The target was a bacterial protein annotated as calpastatin: MGEFLTSDGADPFDLRRFVDAQERVYSSVLSELRDGRKRSHWIWFIFPQLKALGRSPTAIRYGIASLAEASAYLDHDVLGPRLRECAQLVAGIEGSSADEIFGWPDNLKVRSSMTLFARATADNADFRAVLDRFYDGAEDALTVEQLAR

The starting antibody, its heavy (HC) and light (LC) chains each numbered sequentially: VH: QVQLVQSGGEVKKPGASVKVSCKASGYTSDIGVISWVRQAPGQGLEWMGWIISLDGYTNYEQKFQGRVTMTTDTSTGTAYMELRSLTSDDTAVYYCARIFEIKFRNVDISYMDVWGQGTTVTVSS VL: DIQLTQSPDSLAVSLGERATINCKSSQSLFYALSGKNLLAWYQQKPGQPPKLLIYWASTRDSGVPDRFSGSGSGTDFTLTISSLQAEDVAVYYCQQSYDLPYTFGGGTKVDIK

The predicted pose of the binder on its target:
């Protein structure tokens, strides 16, 4: 029993890929976010963006294909709570800009990710808090444009 | 500095298979993303596919689907490319190359910054 | 698939003179998220593997001499060698990483006149 399943007993989006990738890095992610500075390579697994926006092998592999996948990600017993925990940690960082916390271009990927998940659920306060705190409440236009297609 | 060292040249008959190795030095535990590119005599470069060593996920160019298998052995830092059902059209130098994705920068770089020395595969009757 | 067309196929240039190589893409390589064009240039000397020269259309890789420069955007790109040296005799390839499959231009052979 190594799989995390949707309510219908299947994993139609292969969300397992995120669980497996995060298992190796999640403690480091929490440590770095609590310190207010990303130091290692985990952005693709923790703040996923739309697949259509990814241009590297890792960004493509761990891209979210649709709002349906994003909603399933949030409903996942492990992934949903982890994303909200990370968003809450980010929103609580003081004294630093997104650029100082994440660096370029990961700061742009966080905006893209928070925009995506804010649109995937009515219960989106955690994601909008990051946008409000670090991006002047502005959504990522590229994500919005892709979702409108 | 990072180096990729490939296995030696091979002569094969049509219908056989070849498995080329690519060993990374200077890595700690993750060789990253390895791309395979071939070059027929007097011809240009042809991308074959890549493998993400983290989880073994592959993306193959359509022309090689069904004939190619790419794998990694993370304990030795070695990538492998196996090409089956060889024909004379498969005579080429086969390169492994690291896709620059990691080190300390952004994640949307897909350029091949370190190349192996190449492995000549000759397919003749 | 994105096609890359290089021109010319071959070029002979006197030592110290300018070499210009063009690469045209069948579609835009501009990646709006990063503001970068996802095009690279490689140099391949006889008997050697390719070597990365330029990425993001205009950024030199570490250790690449200043005489190599890349320019262009969207669909039209240029590699310029401002003062050709003997060691620059090679075949030059452009490569796109905008969409899979990755594709290369057909190459431009640069020789000394």

Every structure and binding outcome here was computed, and none was measured.

## HC L54N

We began with HC L54N, at a leucine that grazed target R24 and Y62. The predicted effect on binding was neutral. Asparagine found no steady contact, but the leucine had probably contributed little. The starting design remained our baseline.

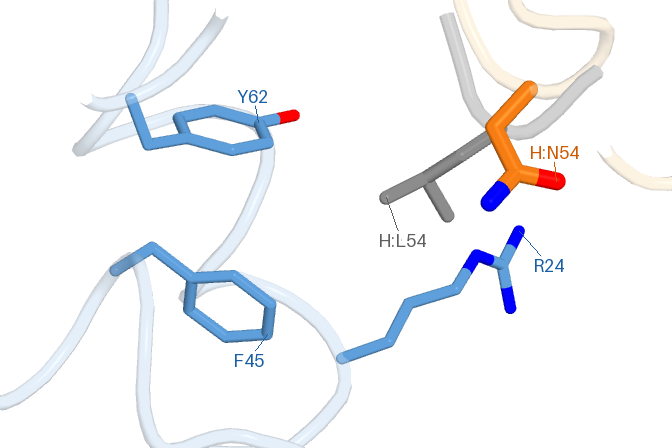
HC L54N near target R24, F45 and Y62, with the old side chain gray, the new one orange and the target blue. Throughout, dashed lines are the polar contacts of just the one model drawn; the text counts only contacts that most of the models share.

## LC L38N

LC L38 lay against target R55. After L38N, predicted affinity was lower. Asparagine hardly reached R55, suggesting that leucine's nonpolar surface had usefully supported the arginine's long side chain.

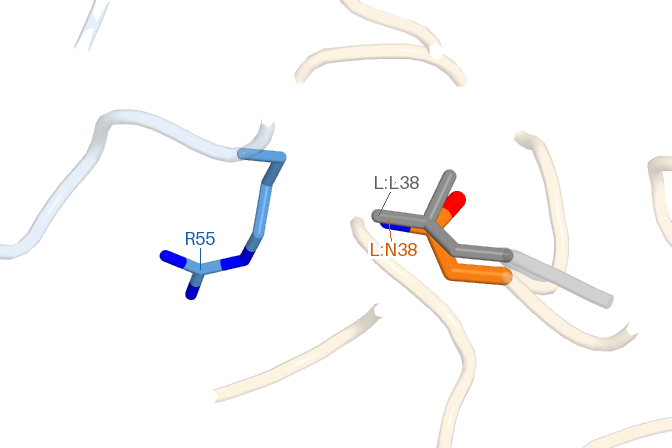
LC L38N beside target R55.

## LC L38R

What about arginine in place of that same leucine? For the L38R variant, modelled affinity declined. Arginine did pack against target R55, so reach alone was not enough. Both polar replacements pointed to a preference for a hydrophobic neighbor.

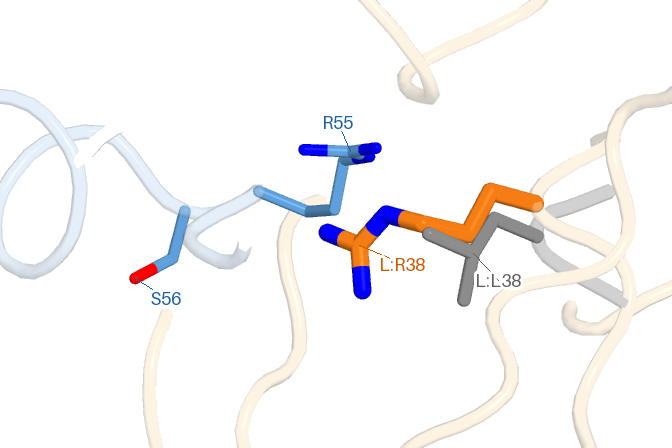
LC L38R with target R55 and S56.

## HC E101P

HC E101 hydrogen-bonded to target S56 and T58 and rested against P57. The binder bearing E101P was predicted to engage the target about as tightly as the baseline. Yet proline made no steady contact. Perhaps the bonds had only repaid the cost of taking glutamate out of water. We kept E101.

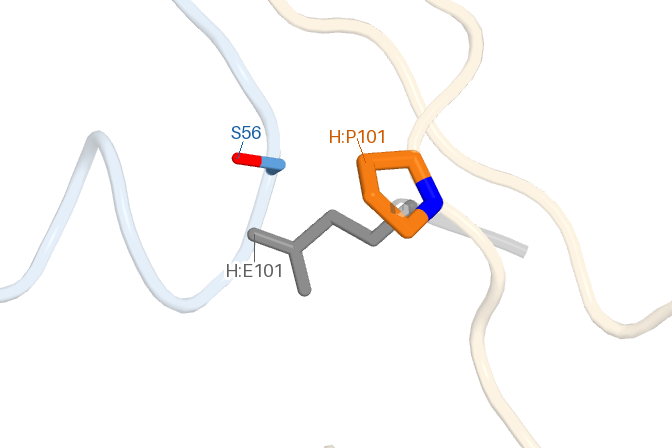
HC E101P near target S56, with the old binder laid onto the new pose.

## LC Y31F

LC Y31 touched target L53 and R55 and hydrogen-bonded to the L53 backbone. The computed effect of Y31F, which removed only the hydroxyl, was a large improvement. The pose shifted, with phenylalanine against target G54 and R55, while HC D108 gained backbone-to-backbone hydrogen bonds with target L53 and R55. Losing the hydroxyl may have freed this target loop to pair with the heavy chain. This variant became the baseline.

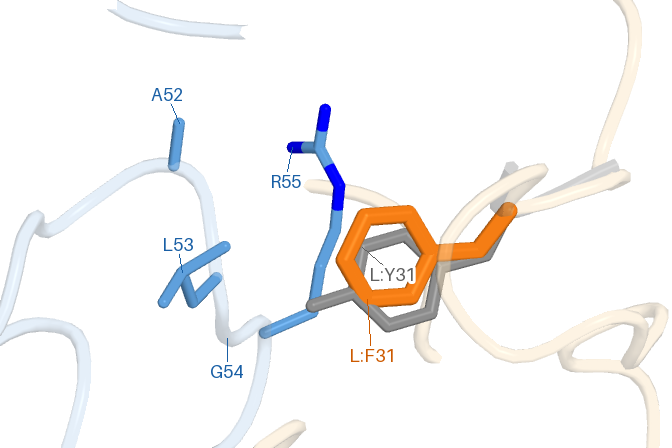
LC Y31F with target A52, L53, G54 and R55, the old binder laid onto the new pose.

## HC E101Q and D108Y

Next came HC E101Q, at the glutamate bonded to target S56 and T58, with HC D108Y. Besides its backbone bonds, D108 hydrogen-bonded to target W44 and formed a salt bridge with K109. After these mutations, predicted affinity was lower. Glutamine kept its hydrogen bonds, and tyrosine packed against target W44, Q49 and K109. The lost salt bridge or added bulk could have mattered, but we could not separate the mutations.

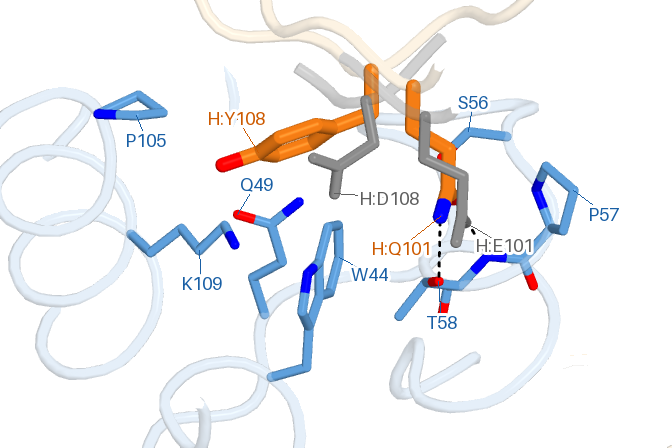
HC D108Y and E101Q with target W44, Q49, S56, T58 and K109.

## HC R105P and I109T

HC R105 leaned on target L108, while HC I109 only brushed target S56. For the variant combining R105P and I109T, computed affinity declined. Proline made only glancing contacts, and threonine stayed marginal. Lost packing or an altered binder loop might have been responsible.

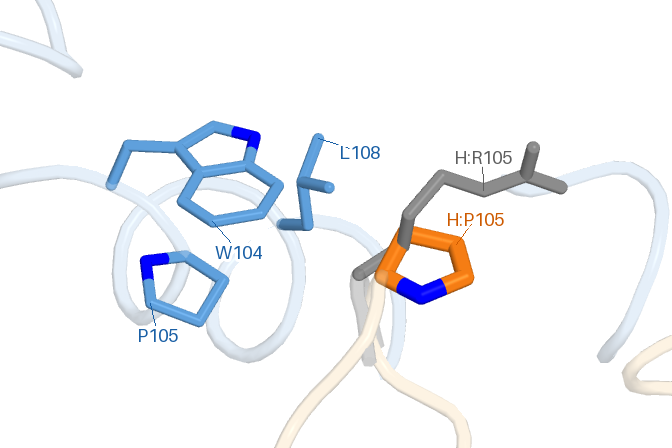
HC R105P with target W104, P105 and L108.

## HC Y57E and E101D

HC Y57E replaced a ring lying against target R61, and HC E101D shortened the glutamate at target S56 and T58. This binder was predicted to engage far less tightly than the baseline. E57 formed a salt bridge with R61, but D101 had no steady contact, the pose shifted, and HC D108 lost its backbone bonds to target L53 and R55. That lost pairing was a plausible cause, whichever mutation triggered it.

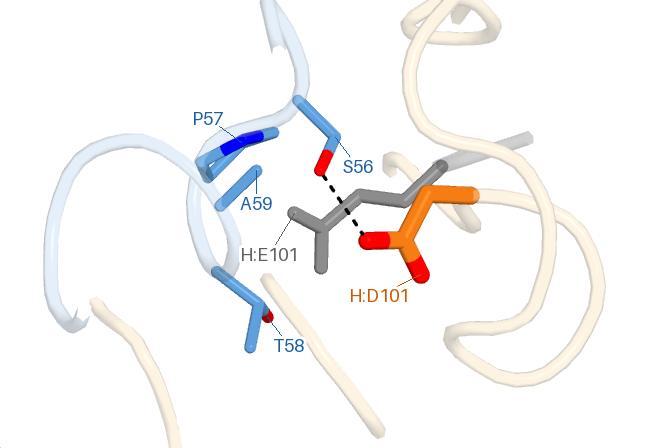
HC E101D near target S56, P57, T58 and A59.

## HC I109L and LC S34A

We then paired HC I109L, at the isoleucine brushing target S56, with LC S34A, at a serine without steady target contact. The predicted effect was an improvement. Neither position gained a contact. Elsewhere, HC K103 acquired a hydrogen bond to target Q49, and HC D108 lost its salt bridge. The benefit may have come indirectly, through loop shape, and neither mutation could take sole credit. Both entered the baseline.

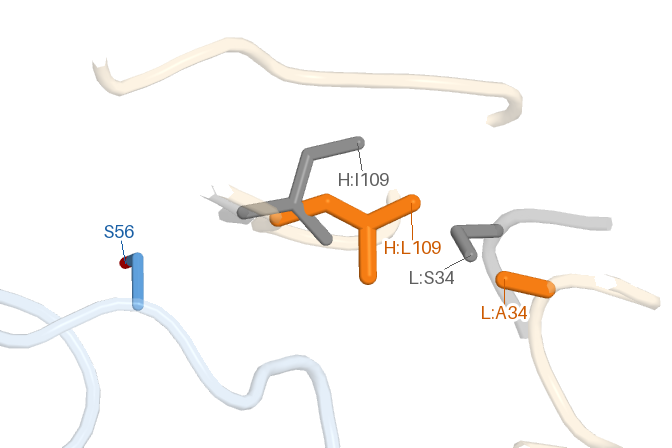
HC I109L and LC S34A, with target S56.

## HC V107Y

HC V107 lightly touched target L53, G54 and L142. After V107Y, modelled affinity was much lower. Tyrosine packed against L53 and L142, but HC K103 lost its contacts with target Q49 and L108. The larger ring may have displaced the surrounding binder loop.

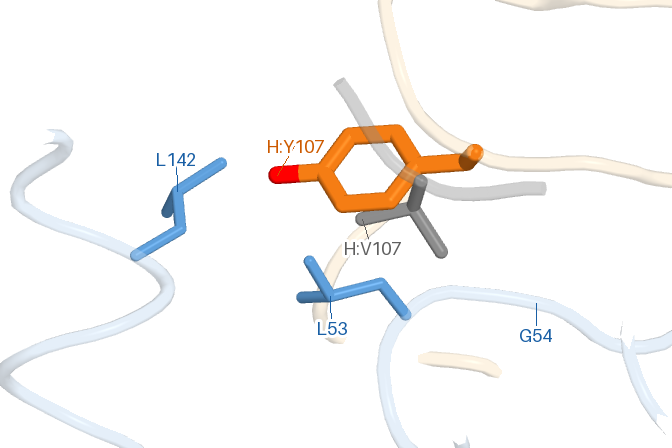
HC V107Y with target L53, G54 and L142.

## HC S110R

HC S110 sat against target S56. For the S110R variant, predicted affinity declined sharply. Arginine spread across target R55, S56 and P57 and hydrogen-bonded to the R55 backbone. Those gains were probably outweighed by crowding, or by placing positive charge near R55.

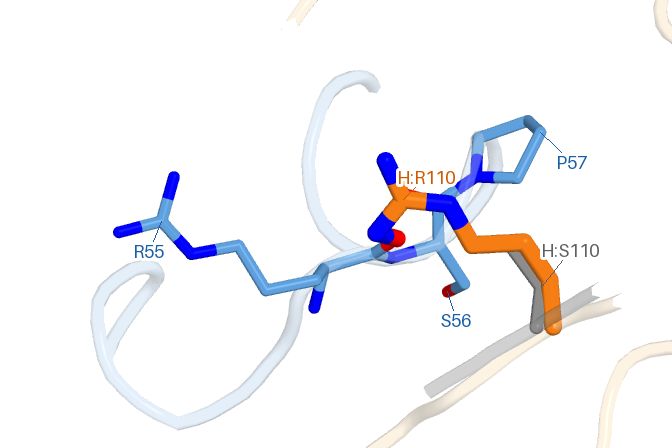
HC S110R with target R55, S56 and P57.

## HC V33A and L109F

HC V33 contacted target P57, and HC L109 skimmed target S56. The binder bearing V33A and L109F was predicted to engage far less tightly. Alanine still reached P57, phenylalanine only grazed target R55 and S56, and HC K103 lost its hold on target Q49 and L108. This variant alone could not tell us which mutation was responsible.

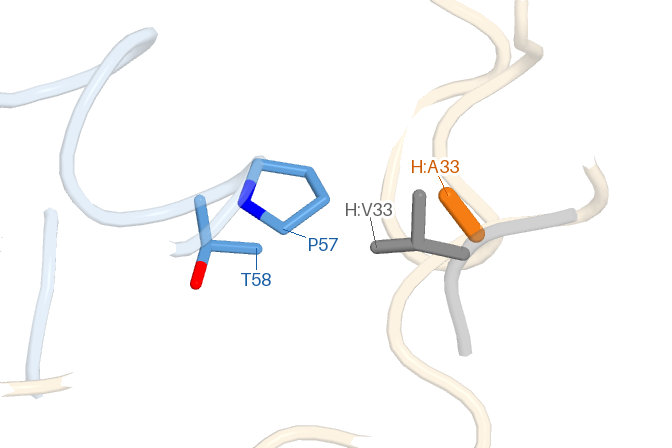
HC V33A with target P57 and T58.

## HC I99D and D108I

HC I99 also contacted target P57. HC D108 now touched target W44, hydrogen-bonded to Q49 and paired with the backbone of L53, R55 and S56. The computed effect of I99D with D108I was a large reduction in binding. The backbone pairing survived, but the Q49 bond went, as did contacts from LC Y98 and D99 to target R55. Putting a charge against nonpolar P57 may have added to the cost.

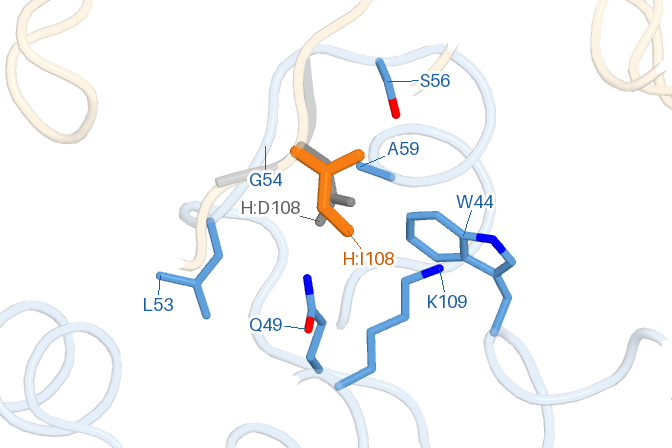
HC D108I with target W44, Q49, L53, S56 and K109.

## HC L109F

Here we saw HC L109F alone, at the leucine skimming target S56. After this mutation, predicted affinity was much lower. Phenylalanine again barely met the target, and HC K103 again left target Q49 and L108. The ring possibly distorted the binder loop. It was enough to account for the earlier paired loss, leaving V33A's effect unknown.

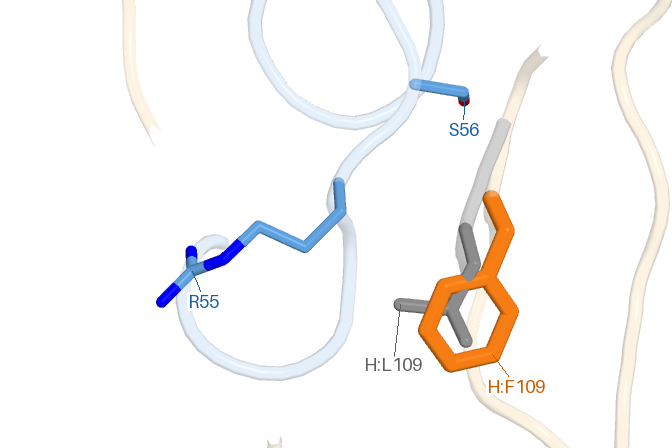
HC L109F near target R55 and S56.

## HC D55L and D108S

HC D55 formed a salt bridge with target R61 and a hydrogen bond with Y62, while HC D108 contacted target W44 and Q49. For the variant with D55L and D108S, modelled affinity declined. Leucine packed against target F45 and Y62, and serine retained only the backbone pairing. LC Y98 and D99 again lost contacts with target R55. The new hydrophobic packing apparently did not cover these losses.

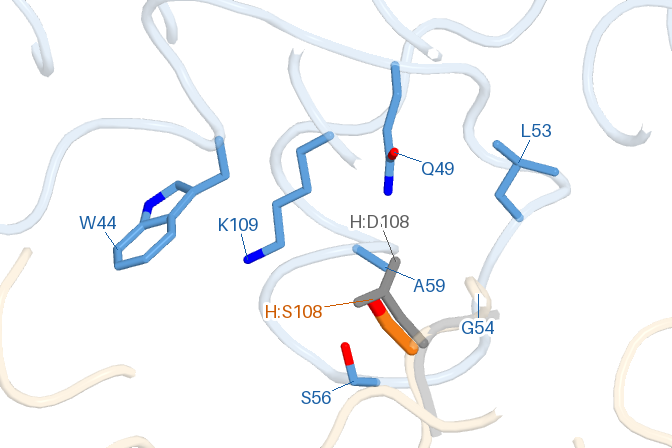
HC D108S with target W44, Q49, L53, S56 and K109.

## HC K103H

HC K103 hydrogen-bonded to target Q49 and lay along P105, L108 and K109. The binder bearing K103H was predicted to engage about as tightly as the baseline. Histidine packed against target W104, P105 and K109 and hydrogen-bonded to K109, perhaps a fair exchange. Lysine's Q49 bond therefore seemed dispensable, although we kept K103.

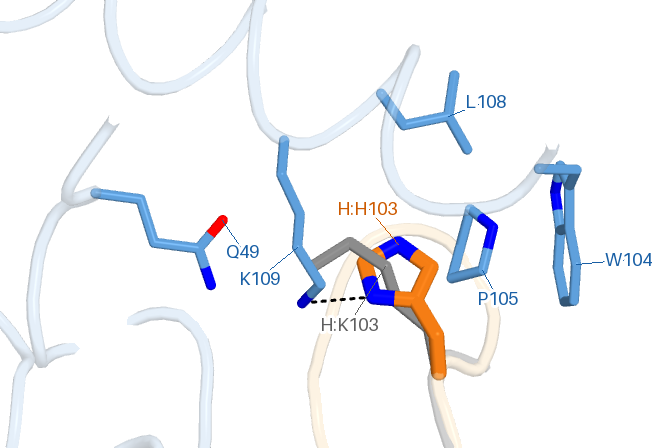
HC K103H with target Q49, W104, P105, L108 and K109.

## LC F31R

LC F31 rested against target G54 and R55. The predicted effect of F31R was a reduction in binding. Arginine hydrogen-bonded to the target backbone at A52 and L53, but brought like charge close to R55. As with the original tyrosine, bonding to that backbone from here seemed less useful than a plain nonpolar ring.

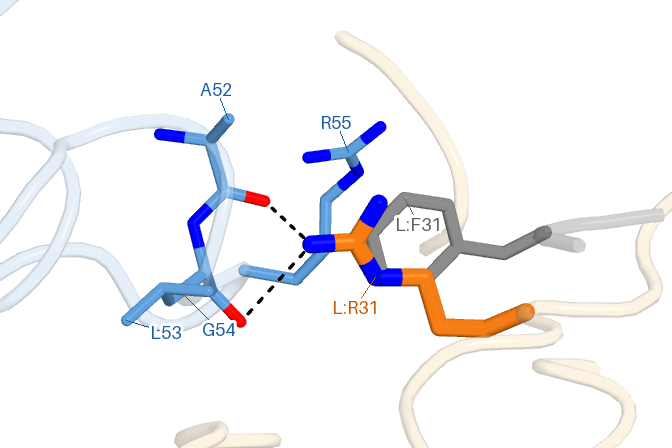
LC F31R with target A52, L53, G54 and R55.

## What this target wanted

The best design carried LC Y31F, LC S34A and HC I109L, and was predicted to bind far better than the start: VH: QVQLVQSGGEVKKPGASVKVSCKASGYTSDIGVISWVRQAPGQGLEWMGWIISLDGYTNYEQKFQGRVTMTTDTSTGTAYMELRSLTSDDTAVYYCARIFEIKFRNVDLSYMDVWGQGTTVTVSS VL: DIQLTQSPDSLAVSLGERATINCKSSQSLFFALAGKNLLAWYQQKPGQPPKLLIYWASTRDSGVPDRFSGSGSGTDFTLTISSLQAEDVAVYYCQQSYDLPYTFGGGTKVDIK

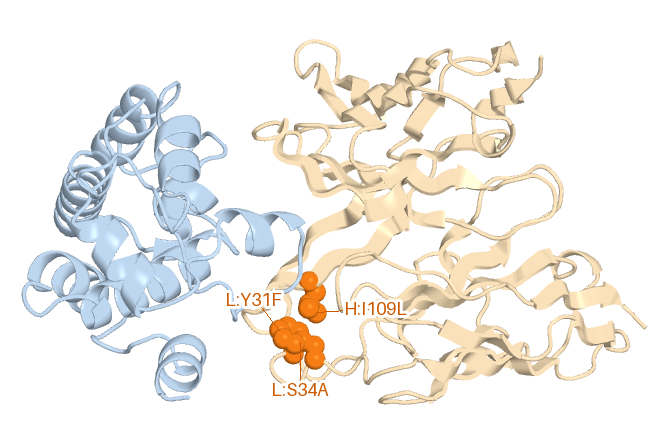
The final complex, with the target pale blue, the binder pale orange and the mutated side chains as orange spheres.

The confidently modelled interface centered on target L53 through P57. Around target R55, the predictions favored phenylalanine at LC 31 and leucine at LC 38, with LC Y98 alongside and LC D99 supplying a salt bridge. HC D108 paired with the target backbone, and HC V33, W50, I52 and I99 gave target P57 nonpolar surroundings. Target R61 met the ring of HC Y57 and the charge of HC D55. Keeping aspartate at HC 55 and 108, tyrosine at HC 57 and isoleucine at HC 99 was favored, though these were changed only in pairs.

The predictions also favored modest side chains at HC 107, 109 and 110, namely valine, leucine and serine. They disfavored bulk there, and polar or positive replacements at LC 31 and 38. HC 54, 101 and 103 each tolerated a substitution. Extra contacts repeatedly accompanied weaker predicted binding, so the better guide seemed to be how well a side chain preserved the fit around that central target segment.